# A nanobody against the helical face of alpha-soluble NSF attachment protein

An arginine ringed by acidic side chains of the starting nanobody (VHH) was the most distinctive residue of the site. It lay on a helix of the target, alpha-soluble NSF attachment protein from Thelohanellus kitauei.

Target sequence: MDCWAETYVFIYYYSRYQSQSKDYALFRKARKFERAHNFEDAANAFIEAAEYAATQKMPYFKAVARYQQAAKCFLRLKDSRAIICFQKSIDAFLKDYRYKQAIERLFVYGYLCQREFPDGVNGKEFYKKAEELSLKYKKTHSCVITKFDESEYDGNYEKALDDHQKFFVIIREHKVVKYTQKSFCRNCVEAFHKLSDHIFDPTRMKIYKQQRDKQ

Starting nanobody: QVQLVESGGGLVQAGGSLRLSCAVSGRTSSVYAVGWFRQAPGKEREFVAGIYWSGGISYVADSAKGRFTISRDNAKNSVYLQMDSLKPEDTALYYCAASEDSLFGSLAEEEEYDYWGQGTQVTVSS

Backbone model:
Amino acid sequence: MDCWAETYVFIYYYSRYQSQSKDYALFRKARKFERAHNFEDAANAFIEAAEYAATQKMPYFKAVARYQQAAKCFLRLKDSRAIICFQKSIDAFLKDYRYKQAIERLFVYGYLCQREFPDGVNGKEFYKKAEELSLKYKKTHSCVITKFDESEYDGNYEKALDDHQKFFVIIREHKVVKYTQKSFCRNCVEAFHKLSDHIFDPTRMKIYKQQRDKQ
Amino acid sequence: QVQLVESGGGLVQAGGSLRLSCAVSGRTSSVYAVGWFRQAPGKEREFVAGIYWSGGISYVADSAKGRFTISRDNAKNSVYLQMDSLKPEDTALYYCAASEDSLFGSLAEEEEYDYWGQGTQVTVSS
């Protein structure tokens, strides 16, 4: 490691240390509550961390991540305050002009809301907003798969892995590298989440690993 | 509670190779995914490559496809980014990041990652 690189790292580290130290402390506090299954206190602590990140003008994805974690905790409680956390996450994307990410997340949040709060209207409202922004900003896609069919993946874990990877598409525009996931519609987001649940099932993962190791 | 230490950065001639390492320590059993991101001066941080901790599923950004490979060494709790055929435009500060859960499941999005390393500089001279 040369002297100039070491000096730059120390200067950068010192100037960022104070904000990042408190950010990590708030995150650890929230995780401690979560591990203790105290999901209400965990959610409130994640919100505190999100708001701290916003007041310190940290990168937008810090606040987004914390609001999503808070929403996860509220979902475990079947608590509709998750919806407010999703809304604040979208506000953070839009404030930073992250329209592609906002559209994707609106579809994801719509799916989660319909799954967890099927009698409410907020899932449809998130879908409607996602579709409005998609039209406004002329975003299009091709569906990776039109629906999840578990029978296509029973006994064929490698097919599940292959199809899962197809959801990650990075489109390089002429002068700017961009990331685009083919989950910009309701069908894609549902298929992606169901396929992810299938792949990351501990029993299926264990069986696949054992079968691979025998070969 | 999860700590990340990057190493392997440096100065290299165009066409050369580097291998970046990310040592993952602490509660490694809670790690869902590890990703590499980079930020060039004056540009936004961008995804380079990611790997799911279980199963070894990986994904590489189009700008690095065919040149970079991400891998995991289970015995060392380490993730490697092998960078071949390096170009001056690969010059950037490279960050390792780790995620503990997958509620939203995207390797390429910065908000999926809970822990970040301090970065290691890669400079590719022409």

All structures and binding effects here were computed, and only experiments could confirm them. Numbering runs sequentially along each chain and follows no antibody scheme.

That arginine, target R31, formed salt bridges with E100, D101 and D114 in the binder's CDR3. In the same loop, F104 lay against target F86, V108, Y109 and L112, while E111 and E112 paired with target R105. CDR2 rested on target L161, F168 and F200. This design was the first lead, and a script chose the replacements for each variant, always working from the current lead.

## CDR3 and the charged helices

With G55N/E109W/D114E, predicted binding improved greatly. In CDR3, E109 had sat near the like-charged target E104, whereas W109 lay against target R105, V108 and F184, plausibly trading repulsion for buried surface. N55 in CDR2 reached target M205. E114 kept target F27 and R31 but exchanged the R66 salt bridge for a hydrogen bond to Q69. The pose shifted, and no replacement could be credited alone. All three were carried forward.

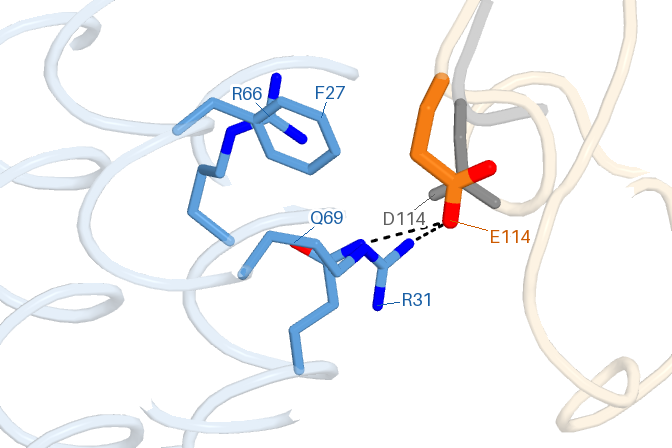
D114E beside target F27, R31, R66 and Q69, with the old side chain gray, the new one orange and target residues blue. Only one of the repeated predictions is pictured each time, with dashes for its possible hydrogen bonds; the discussion ignores those that don't recur across predictions.

The binder with W109E/E111K was a far weaker predicted hit than the current lead. It found no reliable pose, so new contacts could not be read. The variant removed the tryptophan and put a positive charge where E111 had paired with target R105, and either could have been costly.

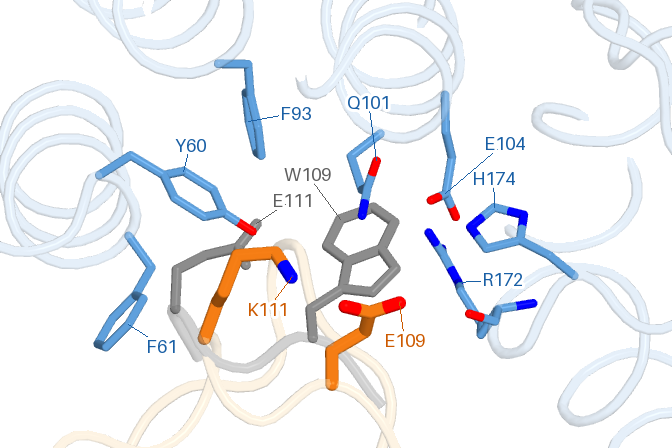
E111K and W109E with target F61, F93, E104 and R172.

When assessed, D101K/S106L/A108L/Y113F was predicted to outperform the current lead. Within CDR3, K101 gave up the aspartate's salt bridges to target R31 and K72 and paired with target E34, previously a like-charged neighbor, though it also approached target R76. S106 and A108 had only grazed target F168. Now L106 met target H164, S196 and F200, while L108 covered target F168 and made a backbone hydrogen bond with R172. F113 had no steady contact. Fuller coverage of the aromatic patch may have helped, and all four replacements entered the lead.

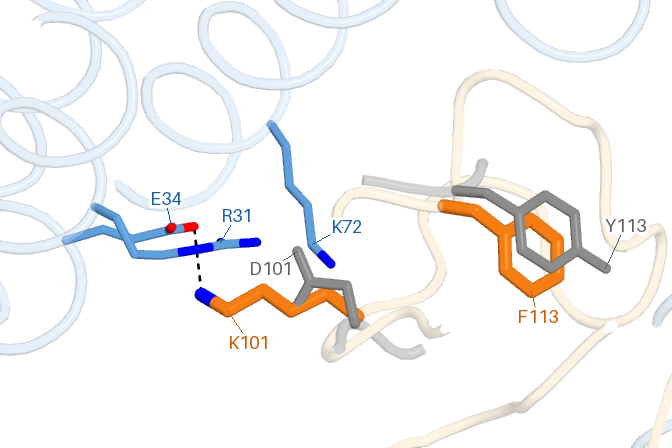
D101K and Y113F, shown with target R31, E34 and K72.

Modelled binding under W109G/Y115Q was severely impaired. Glycine lost the tryptophan's contacts with target E104, R105 and V108 and only brushed R172. Q115, at the end of CDR3, still lay on target F27 as the tyrosine had, which made position 109 the likelier cause.

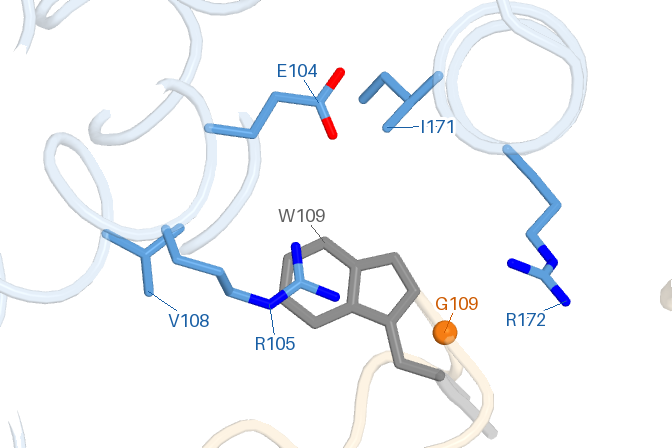
W109G with target E104, R105, V108 and R172.

## CDR2, central CDR3 and the aromatic patch

If Y59K/L106D/L107F/Y115R was introduced, binding was expected to weaken sharply. K59 in CDR2 lost the tyrosine's hold on target H164, Q165 and F168, and R115 left target F27. In a shifted pose, D106 paired with target K147, and F107 moved from target F192 to V108, C143 and T146. The new charges seemed a poor exchange for packing on aromatic rings.

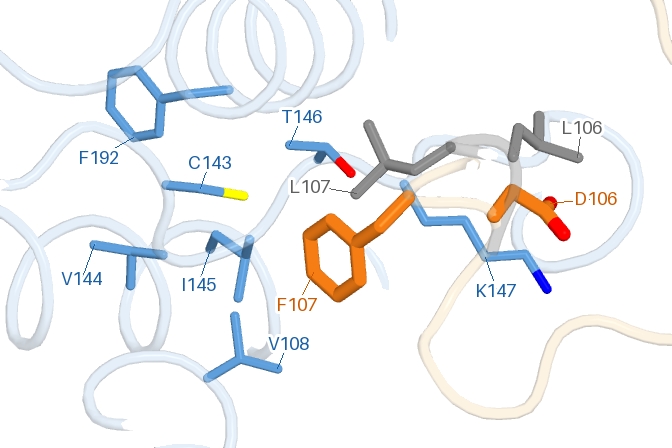
L107F and L106D with target V108, C143, T146, K147 and F192.

L108P/W109E/E111K/E114D: a much worse binder in the prediction. No dependable pose emerged. The variant repeated the earlier W109E/E111K pair, so the result said little about D114 or about P108, although proline could have disturbed the backbone hydrogen bond with target R172.

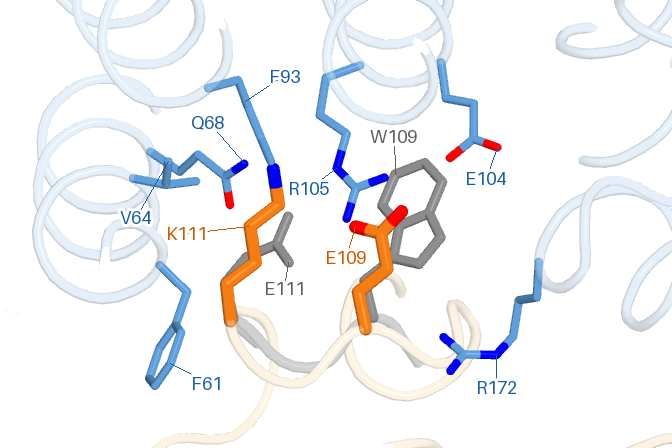
W109E and E111K laid onto the earlier design's pose, with target V64, Q68, E104 and R105.

With Y59F/L106R/L108V, computed binding weakened greatly. F59 still touched target Q165 and F168 but lacked the hydroxyl, and the hydrogen bond to target H164 disappeared. As the pose shifted, R106 left the leucine's site by target F200 for a salt bridge with E104 and contacts with F167, F184 and F192. V108 stayed on target F168. The new salt bridge apparently did not repay the losses.

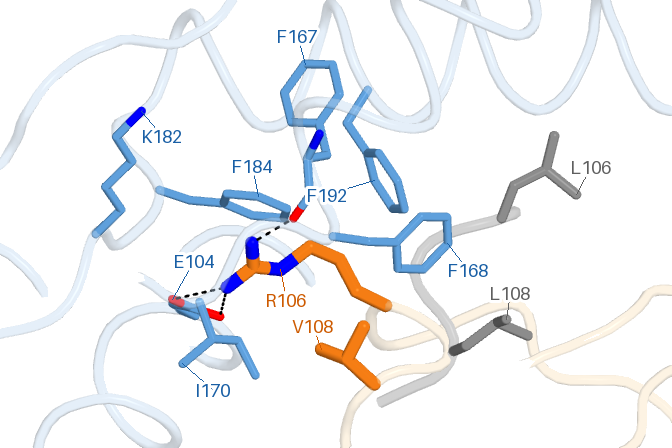
L106R and L108V with target E104, F167, F168 and F192, the old binder laid onto the new pose.

The binder with L107T/E111S was modelled as a much weaker hit than the current lead. It could not be placed with confidence. L107 had rested on target F192, and E111 had engaged target V64, A65, Q68 and R105. Shorter, neutral polar side chains would probably supply neither that packing nor the salt bridge.

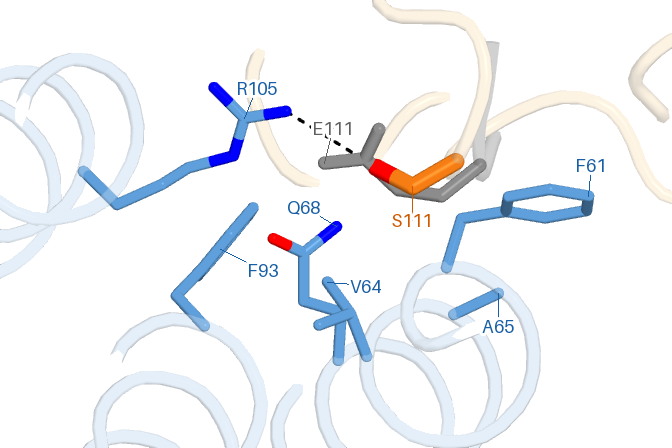
E111S with target V64, A65, Q68 and R105.

On assessment, N55G/L108E/W109L was predicted to underperform the current lead by a wide margin. The binder took a different pose, in which G55 lost target M205 and E108 traded target F168 for a salt bridge with R172. L109 only skimmed target Q68 and R105, suggesting that hydrophobicity alone could not stand in for the tryptophan's broad ring.

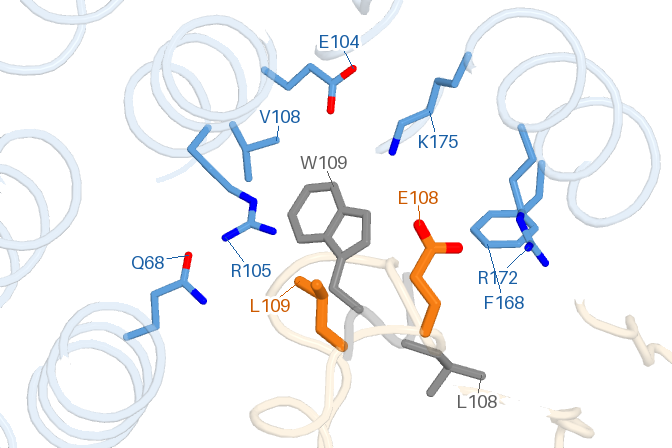
W109L and L108E with target Q68, R105, F168 and R172.

Predicted binding under R27E/Y59W/Y115D was strongly impaired. R27 in CDR1 had lain against the like-charged target R35, yet E27 scarcely reached it. W59 kept target Q165 and F168 but lost H164, and D115 lost target F27. Those losses may have outweighed any relief of repulsion.

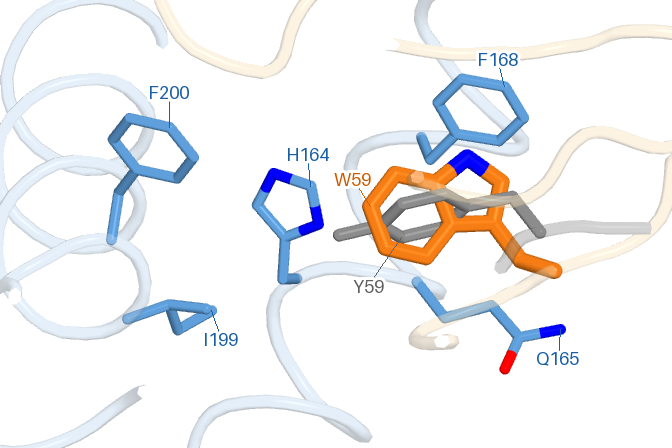
Y59W with target H164, Q165 and F168.

## CDR3 between target Q68, R105 and R172

If N55Y/L107G/L108W/E111F was introduced, binding was expected to weaken. In a shifted pose, Y55 added target F200 and R212, W108 kept the leucine's contacts, and G107 lost target F192. F111 gave up the salt bridge with target R105 but nestled among Y60, F61, V64 and F93. That packing might explain why the drop was smaller than in other variants that replaced E111, although the accompanying replacements left this uncertain.

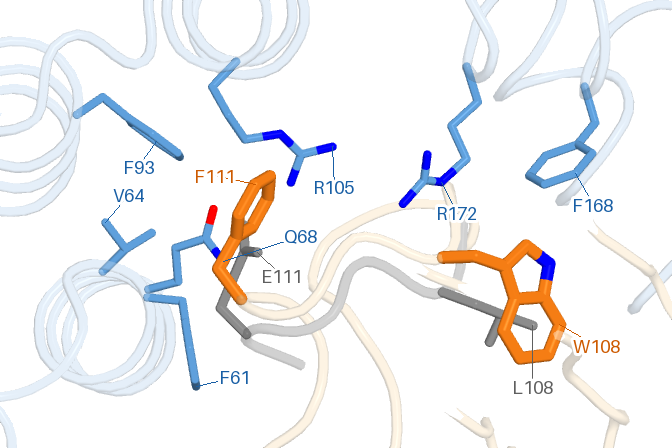
E111F and L108W with target F61, F93, R105, F168 and R172.

L103V/L107T/E111A: a far worse predicted binder. V103 retained target K72 but not Q68, and T107 exchanged packing on target F192 for a hydrogen bond to R105. A111 touched target F61 and V64 without the glutamate's bonds to Q68 and R105. Shortening these side chains seemed to loosen both polar and nonpolar contacts.

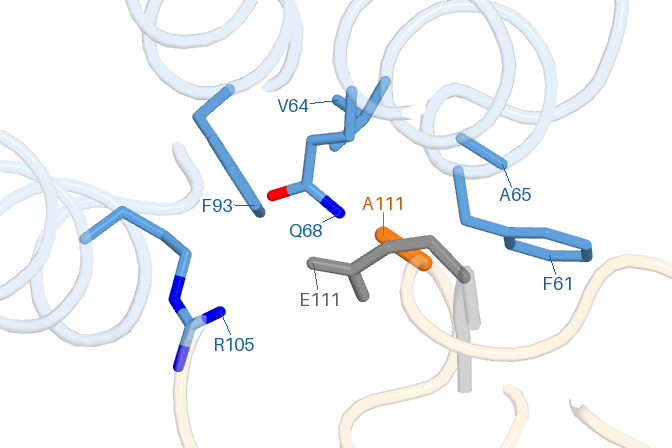
E111A with target F61, V64, Q68 and R105.

With L103V/L108R/W109Y, modelled binding weakened greatly. The pose shifted, and V103 again lost target Q68. R108 stayed on target F168 and bonded to the backbone of F167, but lost the hydrogen bond with R172. Y109 gained a hydrogen bond to target E104 and kept R105, yet missed V108, hinting that the smaller ring covered too little.

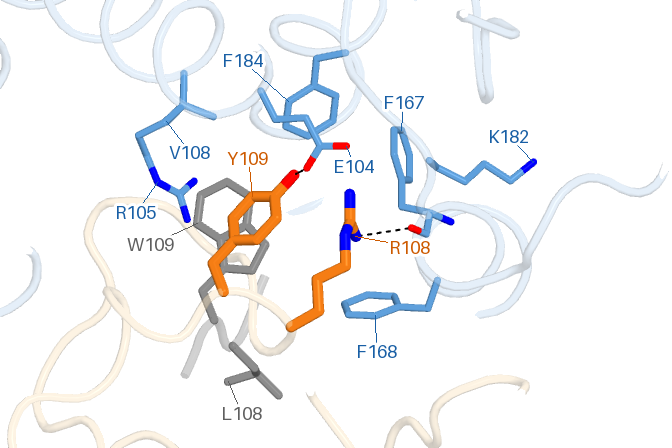
W109Y and L108R with target E104, R105, V108, F167 and F168.

The binder with W109F/E111D was a far weaker computed hit than the current lead. F109 held only target R105, losing E104 and V108. D111 preserved the hydrogen bond to target Q68 and the salt bridge with R105, though it no longer packed against Q68. The contacts pointed more toward the smaller ring, but a cost from the shorter acid could not be excluded.

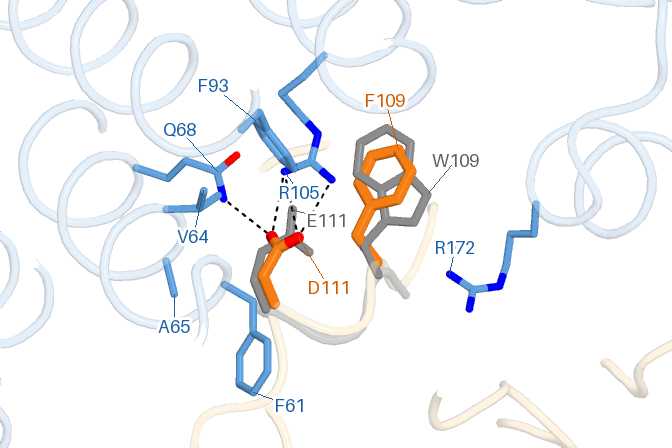
E111D and W109F with target V64, A65, Q68 and R105.

## CDR3 from target R31 to F192

Once assessed, Y59N/E100R/L107I was predicted to fall far short of the current lead. N59 kept only target F168. R100 in CDR3 traded salt bridges with target R31 and R35 for one with E34, leaving its positive charge beside R31. I107 touched target F184 and F192 but lost the backbone hydrogen bond with R172. Any of these could have contributed.

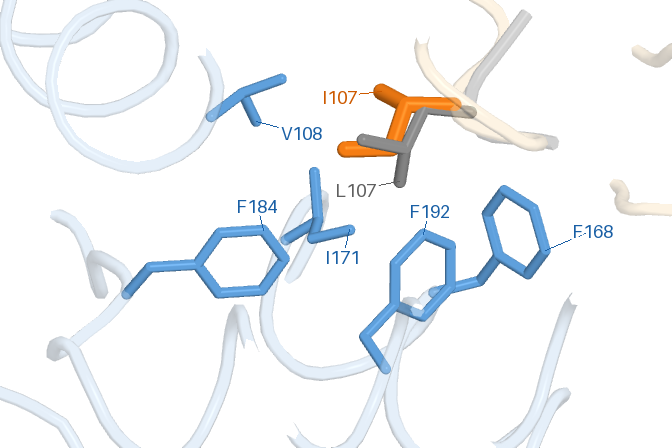
L107I with target F168, F184 and F192.

Computed binding under N55G/L107I/L108A was heavily impaired. There was no trustworthy pose to explain it. Restoring the small starting residues at 55 and 108 presumably reduced packing on target M205 and F168, and the isoleucine's share could not be separated.

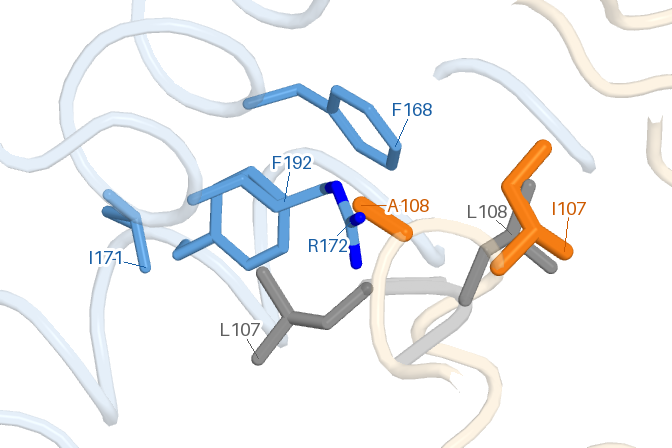
L107I and L108A laid onto the earlier design's pose, with target F168, R172 and F192.

If G105W/E114D was introduced, binding was expected to improve. G105 in CDR3 had made no steady contact, and W105 only grazed target R115. D114 kept target F27 and Q69 while moving its salt bridge from R31 to R66. Elsewhere, binder I57 gained target I199. These small differences did not clearly explain the gain. Both replacements were carried forward.

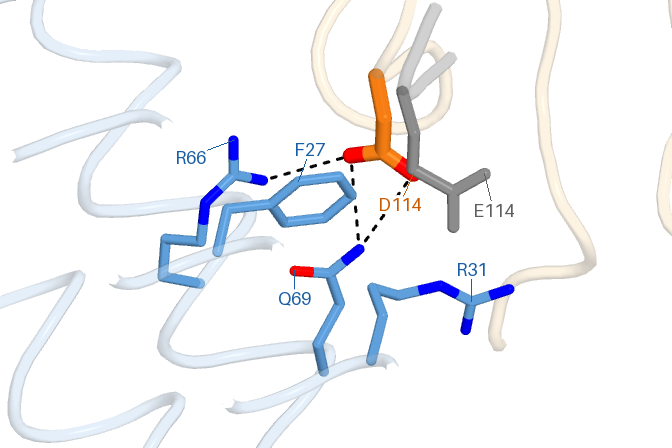
E114D with target F27, R31, R66 and Q69.

## The whole interface

That variant was the best overall, with a confidently modelled interface and far better predicted binding than the start. It carried G55N/D101K/G105W/S106L/A108L/E109W/Y113F, position 114 having returned to aspartate.

Final nanobody: QVQLVESGGGLVQAGGSLRLSCAVSGRTSSVYAVGWFRQAPGKEREFVAGIYWSNGISYVADSAKGRFTISRDNAKNSVYLQMDSLKPEDTALYYCAASEKSLFWLLLWEEEFDYWGQGTQVTVSS

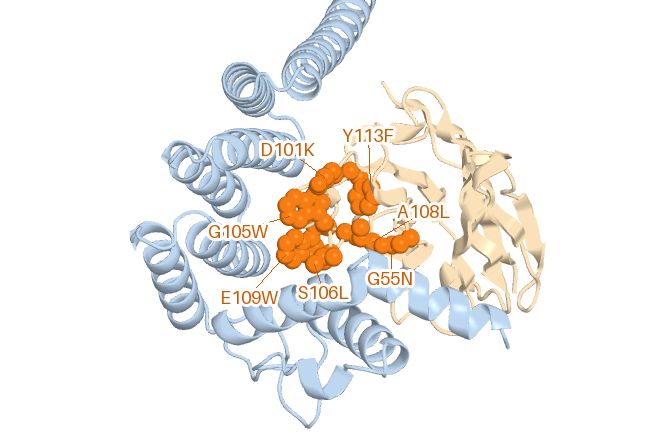
The final complex, with the target pale blue, the binder pale orange and side chains that differ from the start as orange spheres.

No replacement was tested alone, so each preference remained an inference. The predictions most consistently favored tryptophan at binder position 109, spanning target E104, R105 and V108, together with glutamate at 111, bonded to target Q68 and R105. They also favored leucines at 106, 107 and 108 over target F200, F192 and F168, and tyrosine at 59, whose ring and hydroxyl suited target F168 and H164.

Around that core, the best predicted design kept binder N55 on target M205, Y115 on target F27, and L103 and F104 against target L75, F86, V108 and Y109. Acids at binder positions 100 and 114 met target R31, R35 and R66. The contributions of binder K101, W105 and F113 stayed unclear.

The predictions disfavored variants that shrank binder W109, replaced E111 or Y59, or put charges at 106, 108 or 115. New salt bridges did not rescue variants that gave up packing on the target's aromatic patch.